# Fitting antibody loops to a bacterial dehydratase

A tyrosine sat beside a second tyrosine in a helix near the C-terminus of the target, 4a-hydroxytetrahydrobiopterin dehydratase from Janthinobacterium. It marked the site for an antibody Fv made of VH and VL domains. Every structure here was computed, and each outcome came from a model's rating of the predicted interface, with nothing measured.

Target sequence: MNTPSTTQDLAQLSCAPRQQALGDTDIATLGALLPQWRVQNGKLCRDFGFKNYYQTLAFVNALAYMTHTQDHHPELIITYKTCAVRYDTHSVNQGAGGLSENDFICAAKADLIYYSGATTP

Starting design: VH: EVQLVQSGAEVKKPGASVKVSCKASGYTFTDYHMHWVRQAPGQGLEWIGGIVIGNGGTYYRRKFQGRVTMTADTSTSTVYMELSSLRSEDTAVYYCARLRIDDDTETLYFDYWGQGTLVTVSS VL: DVQVTQSPSSLSASVGDRVTITCRSSQSLSEFYGNNYLSWYLHKPGKAPQLLIYDASTRASGVPDRFSGSGSGTDFTLTISSLQPEDFATYYCLQTMLVPYTFGQGTKVEIK

Co-folded model of the target and the binder:
Amino acid sequence: MNTPSTTQDLAQLSCAPRQQALGDTDIATLGALLPQWRVQNGKLCRDFGFKNYYQTLAFVNALAYMTHTQDHHPELIITYKTCAVRYDTHSVNQGAGGLSENDFICAAKADLIYYSGATTP
Amino acid sequence: EVQLVQSGAEVKKPGASVKVSCKASGYTFTDYHMHWVRQAPGQGLEWIGGIVIGNGGTYYRRKFQGRVTMTADTSTSTVYMELSSLRSEDTAVYYCARLRIDDDTETLYFDYWGQGTLVTVSS
Amino acid sequence: DVQVTQSPSSLSASVGDRVTITCRSSQSLSEFYGNNYLSWYLHKPGKAPQLLIYDASTRASGVPDRFSGSGSGTDFTLTISSLQPEDFATYYCLQTMLVPYTFGQGTKVEIK
């Protein structure tokens, strides 16, 4: 498998069904493209901040559209002006869960949504 | 006080490899990324890549993929950049630079730089 | 990749002049919520590059008030309000929104 070398290349990938979790080396390699994300408690996490509730919901709606197209869902914790995003992949490790390429692909797409405020389909 | 101290100048022949070191002090080494930037004679600054110190993850500009390796030794707080299959075009001053994620804005920038290491590739 | 283009490539100016350098990006470096992934550096021959401005407009610690940054989106400006003899250098902008990070080509400022 070719490892993407840019954030844009990672974000251009599409999620797919995954049965194999990434090993620590692959997690480190993909994570290096996403410096604001961190692995905490086995999940890939970033907390997004906003000026007000309307901007927060606009981001969440854009993220929901991307989530629909990728069929790979994060856990979201939404407050007045924050959205905590947590990715993992339940199907890997024979159902015990872990991190897959999908988590990093969707994290990259989420970053682009945050930067632009919208993505084109 | 943050300091990044690099190894001394190197003279190499085409086809050889060079390994430049960057020793960090004055901060928690594993909390930051370290990046490498070079400047060839008469040229601008060129970003090479970086390493996440805490987990060893690396990312390289595509033109260097396959020729560059970045490593870190947390016991000595030292980052290494090795460039192989050297060509005359690789003659440059190589800088290490610490990537900072700003506490308030989370924007990214290079706040501290090493003094530079001249690598000369000549036949 | 994000392309970043500086203008001019070089300029000559006298001590006391106001100098303006522009940096134009192939795509926005402003996140929707206001922060800018654009920084400015000063580089003198024989010395390490030095951070001047980050987040497009925030001066780094110890940088004189005559240096200011402005702009958003795809267009950014570094201004030196009153050029001093020590400001002879090459200036670079850097985008850090997306890997690979990319520098502008540089603007050489020469004192007459």

Residues are numbered sequentially along each chain, without an antibody numbering scheme. At the start, CDR-L1 lay against the target's paired Tyr114 and Tyr115, and CDR-L3 ran along its Thr6 and Thr7. CDR-H2 covered target Ala28 and Ala32, while CDR-H3 reached target Pro35, Gln36 and Arg46.

## The tyrosine pair and the proline loop

The first variant changed VH glycine 57 to phenylalanine, VL glutamate 31 to glycine and VL phenylalanine 32 to arginine, and it ranked far lower than the start. In CDR-L1, Glu31 had hydrogen-bonded to target Tyr114, and Phe32 had rested on target Gln55 and Gly117. The variant had no reliable predicted pose, and no single substitution could be blamed.

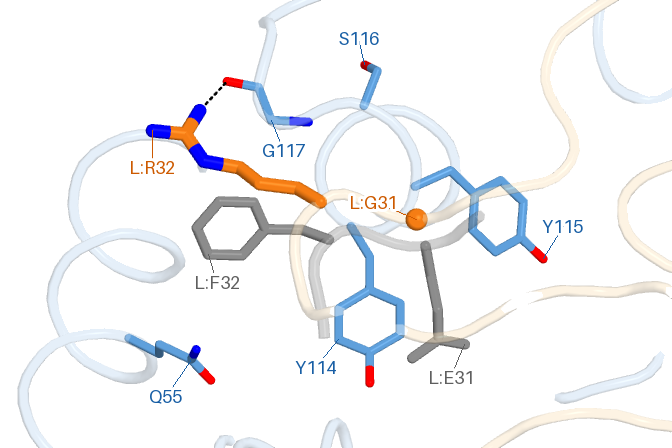
VL phenylalanine 32 to arginine and glutamate 31 to glycine, with old side chains in gray, new ones in orange, and target residues including Gln55, Tyr114 and Tyr115 in blue. Each close-up shows one of several predicted models, with close polar atoms joined by dashes; only those that persist from model to model count as bonds in the text.

Pairing VH glycine 57 to arginine with VL phenylalanine 32 to valine was predicted to weaken binding greatly. Gly57, in CDR-H2, had skimmed target Ala28, Thr29 and Ala32. Arginine may have crowded that helix, or valine may have been too short to replace the ring, but the complex was too uncertain to tell.

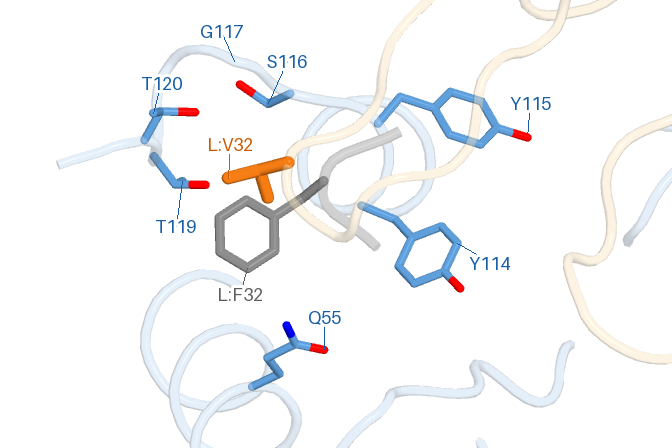
VL phenylalanine 32 to valine, near target Gln55, Tyr114 and Gly117.

VH isoleucine 101 to tyrosine, made alone, ranked far below the starting design. This CDR-H3 isoleucine had leaned on target Pro35, a compact nonpolar pairing. No dependable pose emerged with tyrosine, whose long, rigid side chain perhaps did not fit there.

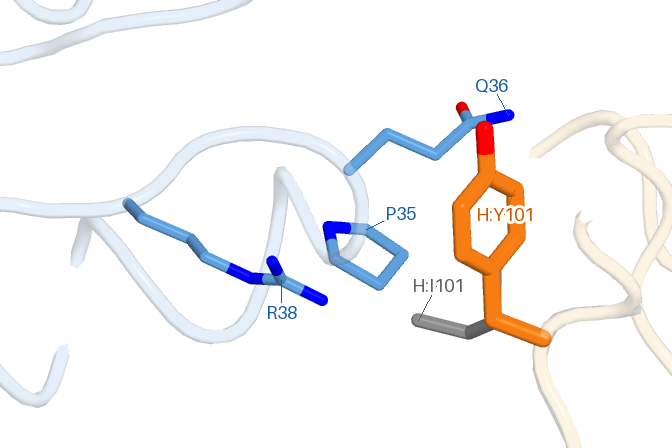
VH isoleucine 101 to tyrosine, beside target Pro35, Gln36 and Arg38.

Changing VH glycine 57 to tryptophan and VL phenylalanine 32 to asparagine sharply weakened predicted binding. The variant put a very large side chain near target Ala32 and a small polar one where the ring had met target Gln55. Either could have been costly, and the antibody could no longer be placed with confidence.

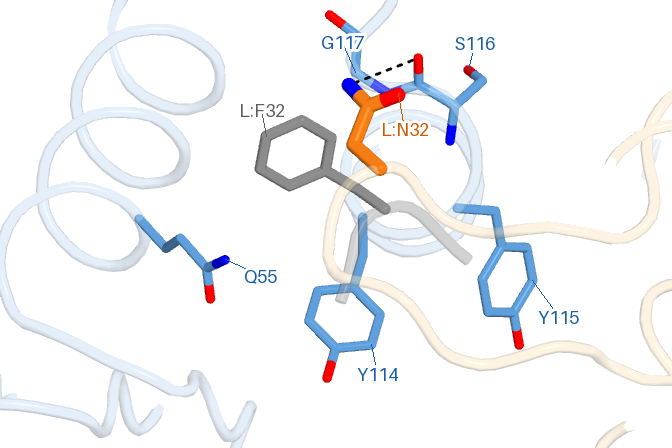
VL phenylalanine 32 to asparagine, with target Gln55 and Tyr114 through Gly117.

A variant combining VH isoleucine 101 to threonine, VL tyrosine 37 to arginine and VL tyrosine 101 to asparagine ranked far lower. VL Tyr37 had linked two parts of the target, hydrogen-bonding to Gln36 while lying against Tyr115. The other two residues had bordered target Pro35. Losing nonpolar surface was a plausible cause, though no trustworthy structure confirmed it.

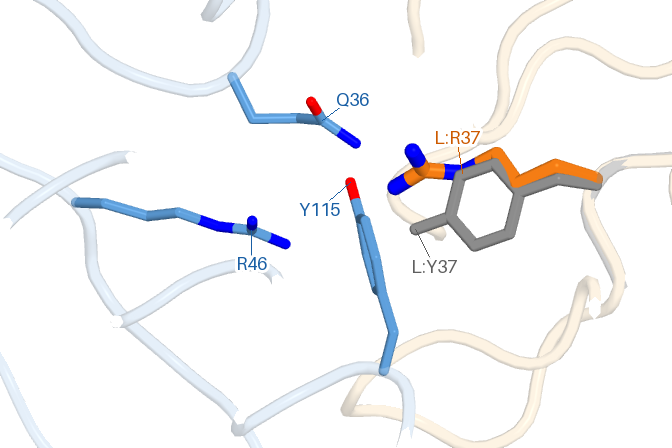
VL tyrosine 37 to arginine, laid onto the earlier design's pose, with target Gln36, Arg46 and Tyr115.

VL tyrosine 33 to phenylalanine brought a large drop in predicted binding. The CDR-L1 tyrosine had sat against target Phe50, and the substitution removed only its hydroxyl, yet the pose became uncertain. That contact did not explain the result.

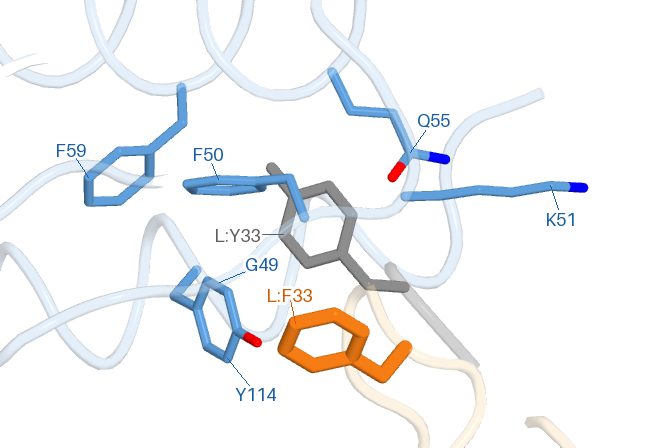
VL tyrosine 33 to phenylalanine, among target Gly49, Phe50, Lys51 and Tyr114.

## The VH face

With VH valine 52 to isoleucine and VH tyrosine 59 to tryptophan, the design ranked far lower. Both CDR-H2 residues had pressed against target Ala32, and both replacements were larger. An alanine lets a partner come close to the helix backbone, so there may have been little spare room, but no firm pose was available to check.

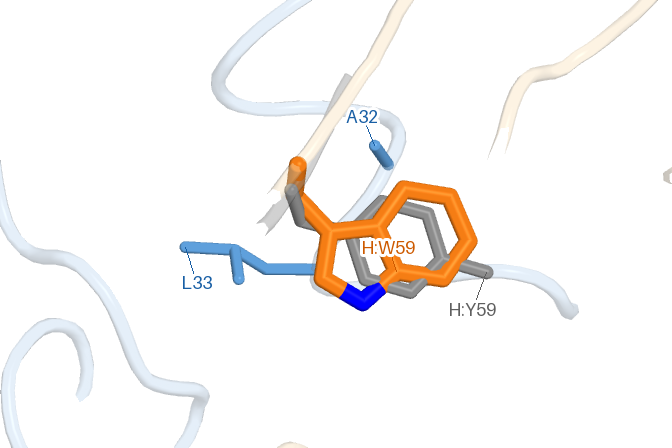
VH tyrosine 59 to tryptophan, next to target Ala32 and Leu33.

VH leucine 108 to glutamate was predicted to weaken binding severely. The leucine, in CDR-H3, had only brushed target Pro35 and Gln36. A carboxylate there might have had to shed water without gaining a positive partner. The modelled complex was unreliable, and the start remained the best design so far.

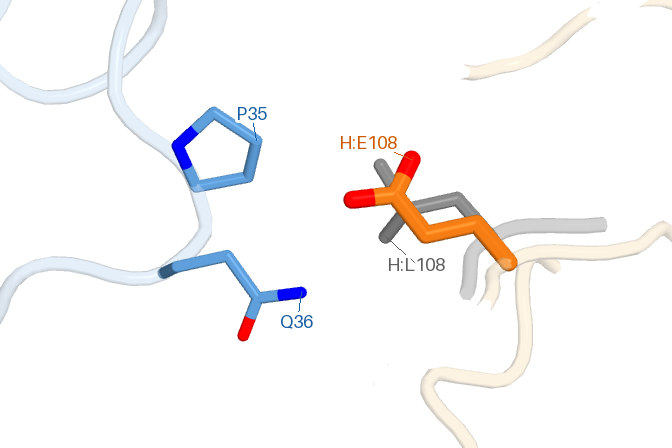
VH leucine 108 to glutamate, facing target Pro35 and Gln36.

## CDR-L1 and the neighboring VH loops

VL glutamate 31 to glycine, on its own, ranked higher and became the best design so far. The glutamate's hydrogen bond to target Tyr114 disappeared, and glycine merely grazed the tyrosine pair. Elsewhere, however, VH Glu106 gained hydrogen bonds to target Tyr114 and the backbone of target Gly49, and VH Leu108 settled against target Gln36. Glycine's small size and flexibility probably let the surrounding loops fit better. The same substitution had been in the first variant, where its companions had masked any benefit.

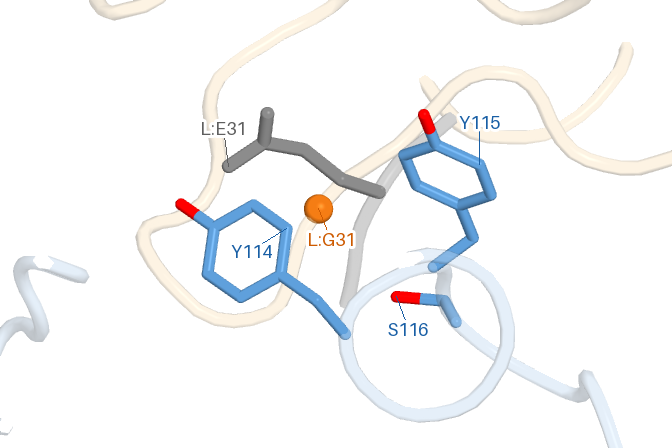
VL glutamate 31 to glycine, beside target Tyr114, Tyr115 and Ser116.

Added to that design, VH isoleucine 101 to valine and VL serine 28 to alanine weakened predicted binding. The shorter valine lost its hold on target Pro35, and the newly gained contacts of VH Glu106 and Leu108 vanished. VL position 28 made no lasting contact in either form, so valine was the likelier cause, although it was not tested alone.

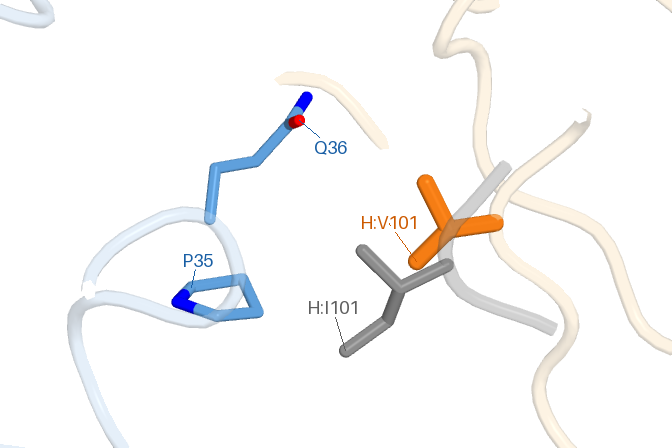
VH isoleucine 101 to valine, with target Pro35 and Gln36.

VL phenylalanine 32 to lysine left the ranking essentially unchanged and was not kept. With glycine as its neighbor, the phenylalanine had nestled among target Phe50, Ala58, Phe59, Ile113 and Tyr114. Lysine lay along target Ser116 and Gly117 instead, its backbone bonded to that of target Tyr115. VH Tyr59 gained a hydrogen bond to the backbone of target Ser5, while VL Asn35 and Tyr37 lost theirs to target Tyr114 and Gln36. Gains and losses apparently balanced.

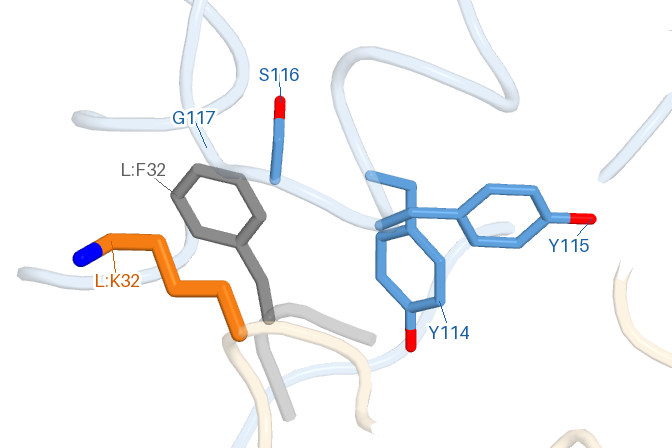
VL phenylalanine 32 to lysine, with the old binder laid onto the new pose near target Tyr114 through Gly117.

Together, VH glycine 57 to glutamate, VH aspartate 103 to threonine and VL tyrosine 101 to aspartate ranked far below the best design so far. The variant removed the salt bridge from VH Asp103 to target Arg38 and placed acids near the target's nonpolar Ala32 and Pro35. Any of these could have contributed, and no credible pose separated them.

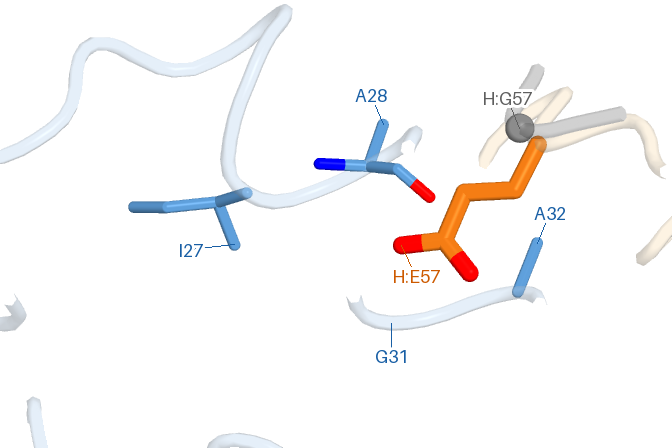
VH glycine 57 to glutamate, near target Ala28, Gly31 and Ala32.

## The aromatic patch and the N-terminal segment

VL phenylalanine 32 to methionine, with VL proline 100 to leucine, was predicted to strengthen binding, and both were carried forward. Methionine stayed against target Phe50, Phe59 and Tyr114, kept the backbone bond to Tyr114, and also contacted target Gln55 and Gly117. Its flexible, nonpolar chain may have molded well to those rings. In CDR-L3, leucine touched target Thr6 as proline had, and the credit could not be divided.

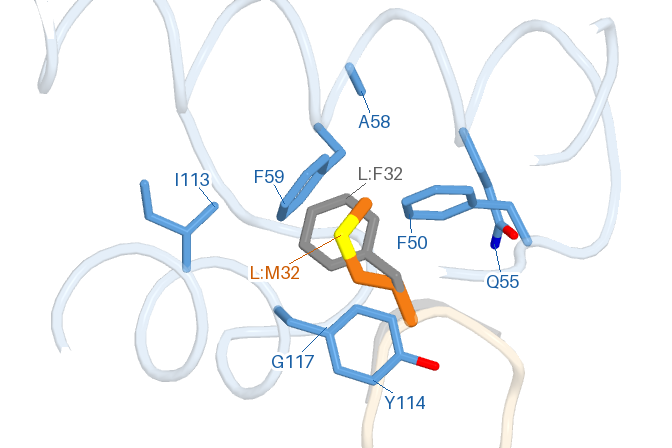
VL phenylalanine 32 to methionine, among target Phe50, Gln55, Phe59 and Tyr114.

The next variant made VH threonine 58 to arginine, VL methionine 32 to lysine and VL leucine 100 to proline, and it ranked far lower. Lysine again lay outside the aromatic patch, VL Tyr37 lost its hydrogen bond to target Gln36, and VL Leu98 came away from target Tyr115. The arginine hardly reached the target. Since lysine had earlier matched phenylalanine, the drop probably reflected giving up the previous gain, perhaps with an added cost from arginine.

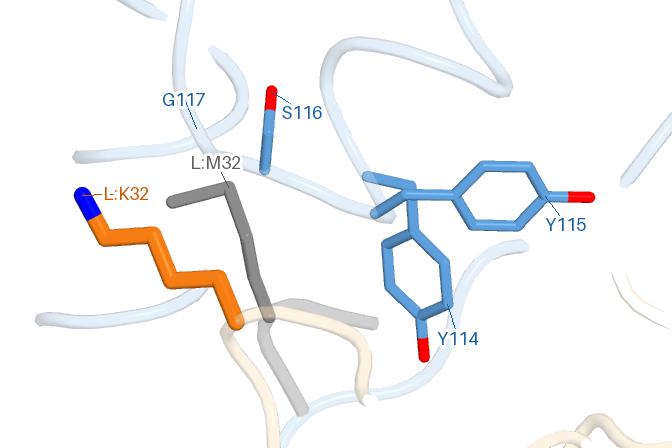
VL methionine 32 to lysine, with the old binder laid onto the new pose beside target Tyr114 through Gly117.

Substituting VL glycine 31 to isoleucine and VL tyrosine 33 to arginine weakened predicted binding by a wide margin. Tyr33 had covered target Gly49 and Phe50 while its backbone hydrogen-bonded to target Tyr114. Returning bulk to position 31 or trading the ring for a charge could have unsettled CDR-L1, but the resulting pose was too doubtful to interpret.

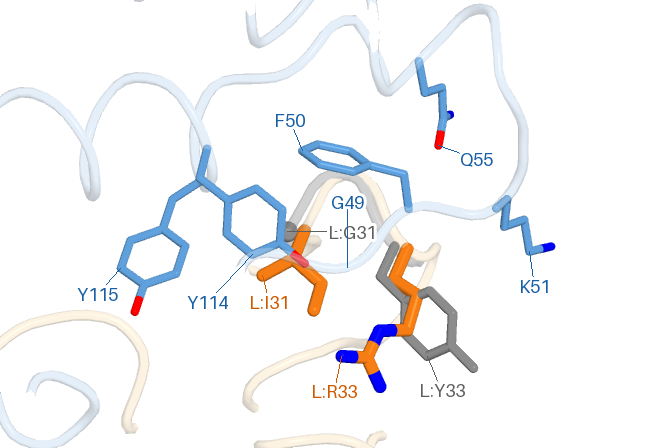
VL tyrosine 33 to arginine and glycine 31 to isoleucine, near target Gly49, Phe50, Tyr114 and Tyr115.

A variant with VH threonine 107 to serine, VL valine 99 to isoleucine and VL leucine 100 to proline ranked higher, and all three were kept. VL Ile99 preserved the backbone pairing with target Thr7 and the contact with target Leu33, where its extra carbon may have improved the fit. VH Ser107 gave up a faint contact with target Gln36. Its neighbor Glu106 now bonded to Gln36 through its side chain instead of its backbone, and lost its bond to target Tyr114. These shifts did not clearly explain the gain.

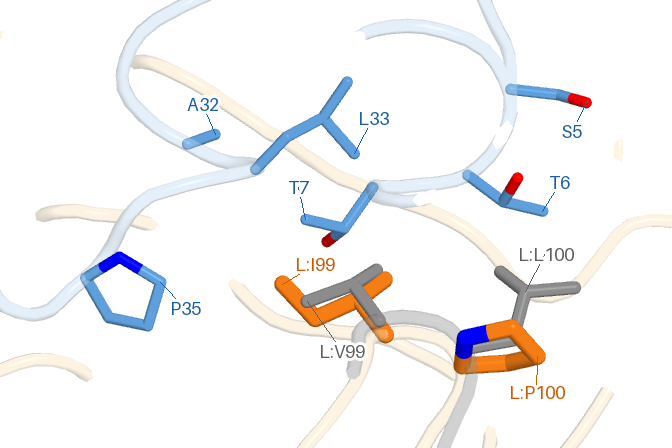
VL valine 99 to isoleucine and leucine 100 to proline, with target Thr6, Thr7 and Leu33.

## The whole interface

That variant was the best overall and ranked far higher than the start, with moderate confidence in its predicted interface. It carried VH threonine 107 to serine, VL glutamate 31 to glycine, VL phenylalanine 32 to methionine and VL valine 99 to isoleucine.

Final design: VH: EVQLVQSGAEVKKPGASVKVSCKASGYTFTDYHMHWVRQAPGQGLEWIGGIVIGNGGTYYRRKFQGRVTMTADTSTSTVYMELSSLRSEDTAVYYCARLRIDDDTESLYFDYWGQGTLVTVSS VL: DVQVTQSPSSLSASVGDRVTITCRSSQSLSGMYGNNYLSWYLHKPGKAPQLLIYDASTRASGVPDRFSGSGSGTDFTLTISSLQPEDFATYYCLQTMLIPYTFGQGTKVEIK

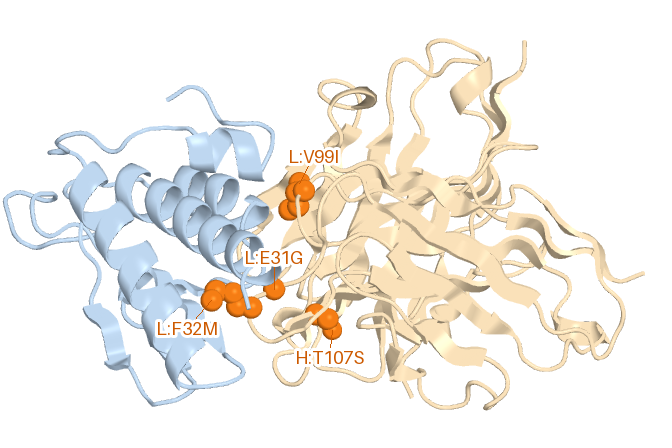
The final complex, with the target in pale blue, the binder in pale orange and the side chains that differ from the start as orange spheres.

On VL, the predictions favored glycine at 31, the only improving substitution tested alone, followed by a nonpolar methionine at 32 against the target's aromatic patch. They favored keeping tyrosine at 33, where even phenylalanine fared badly. The best design also retained VL Tyr37 between target Gln36 and Tyr115, and a branched nonpolar residue at VL 99, with its backbone paired to target Thr7.

On VH, the predictions favored aliphatic side chains, Ile101 and Leu108, around target Pro35. Charges stayed where they had partners: VH Arg62, Asp103 and Glu106 opposite target Asp9, Arg38 and Arg46, respectively. The clearest things to avoid there were tyrosine at VH 101 and glutamate at VH 108. Added bulk in CDR-H2, especially at Gly57, also appeared only in variants that ranked far lower, though each carried several substitutions.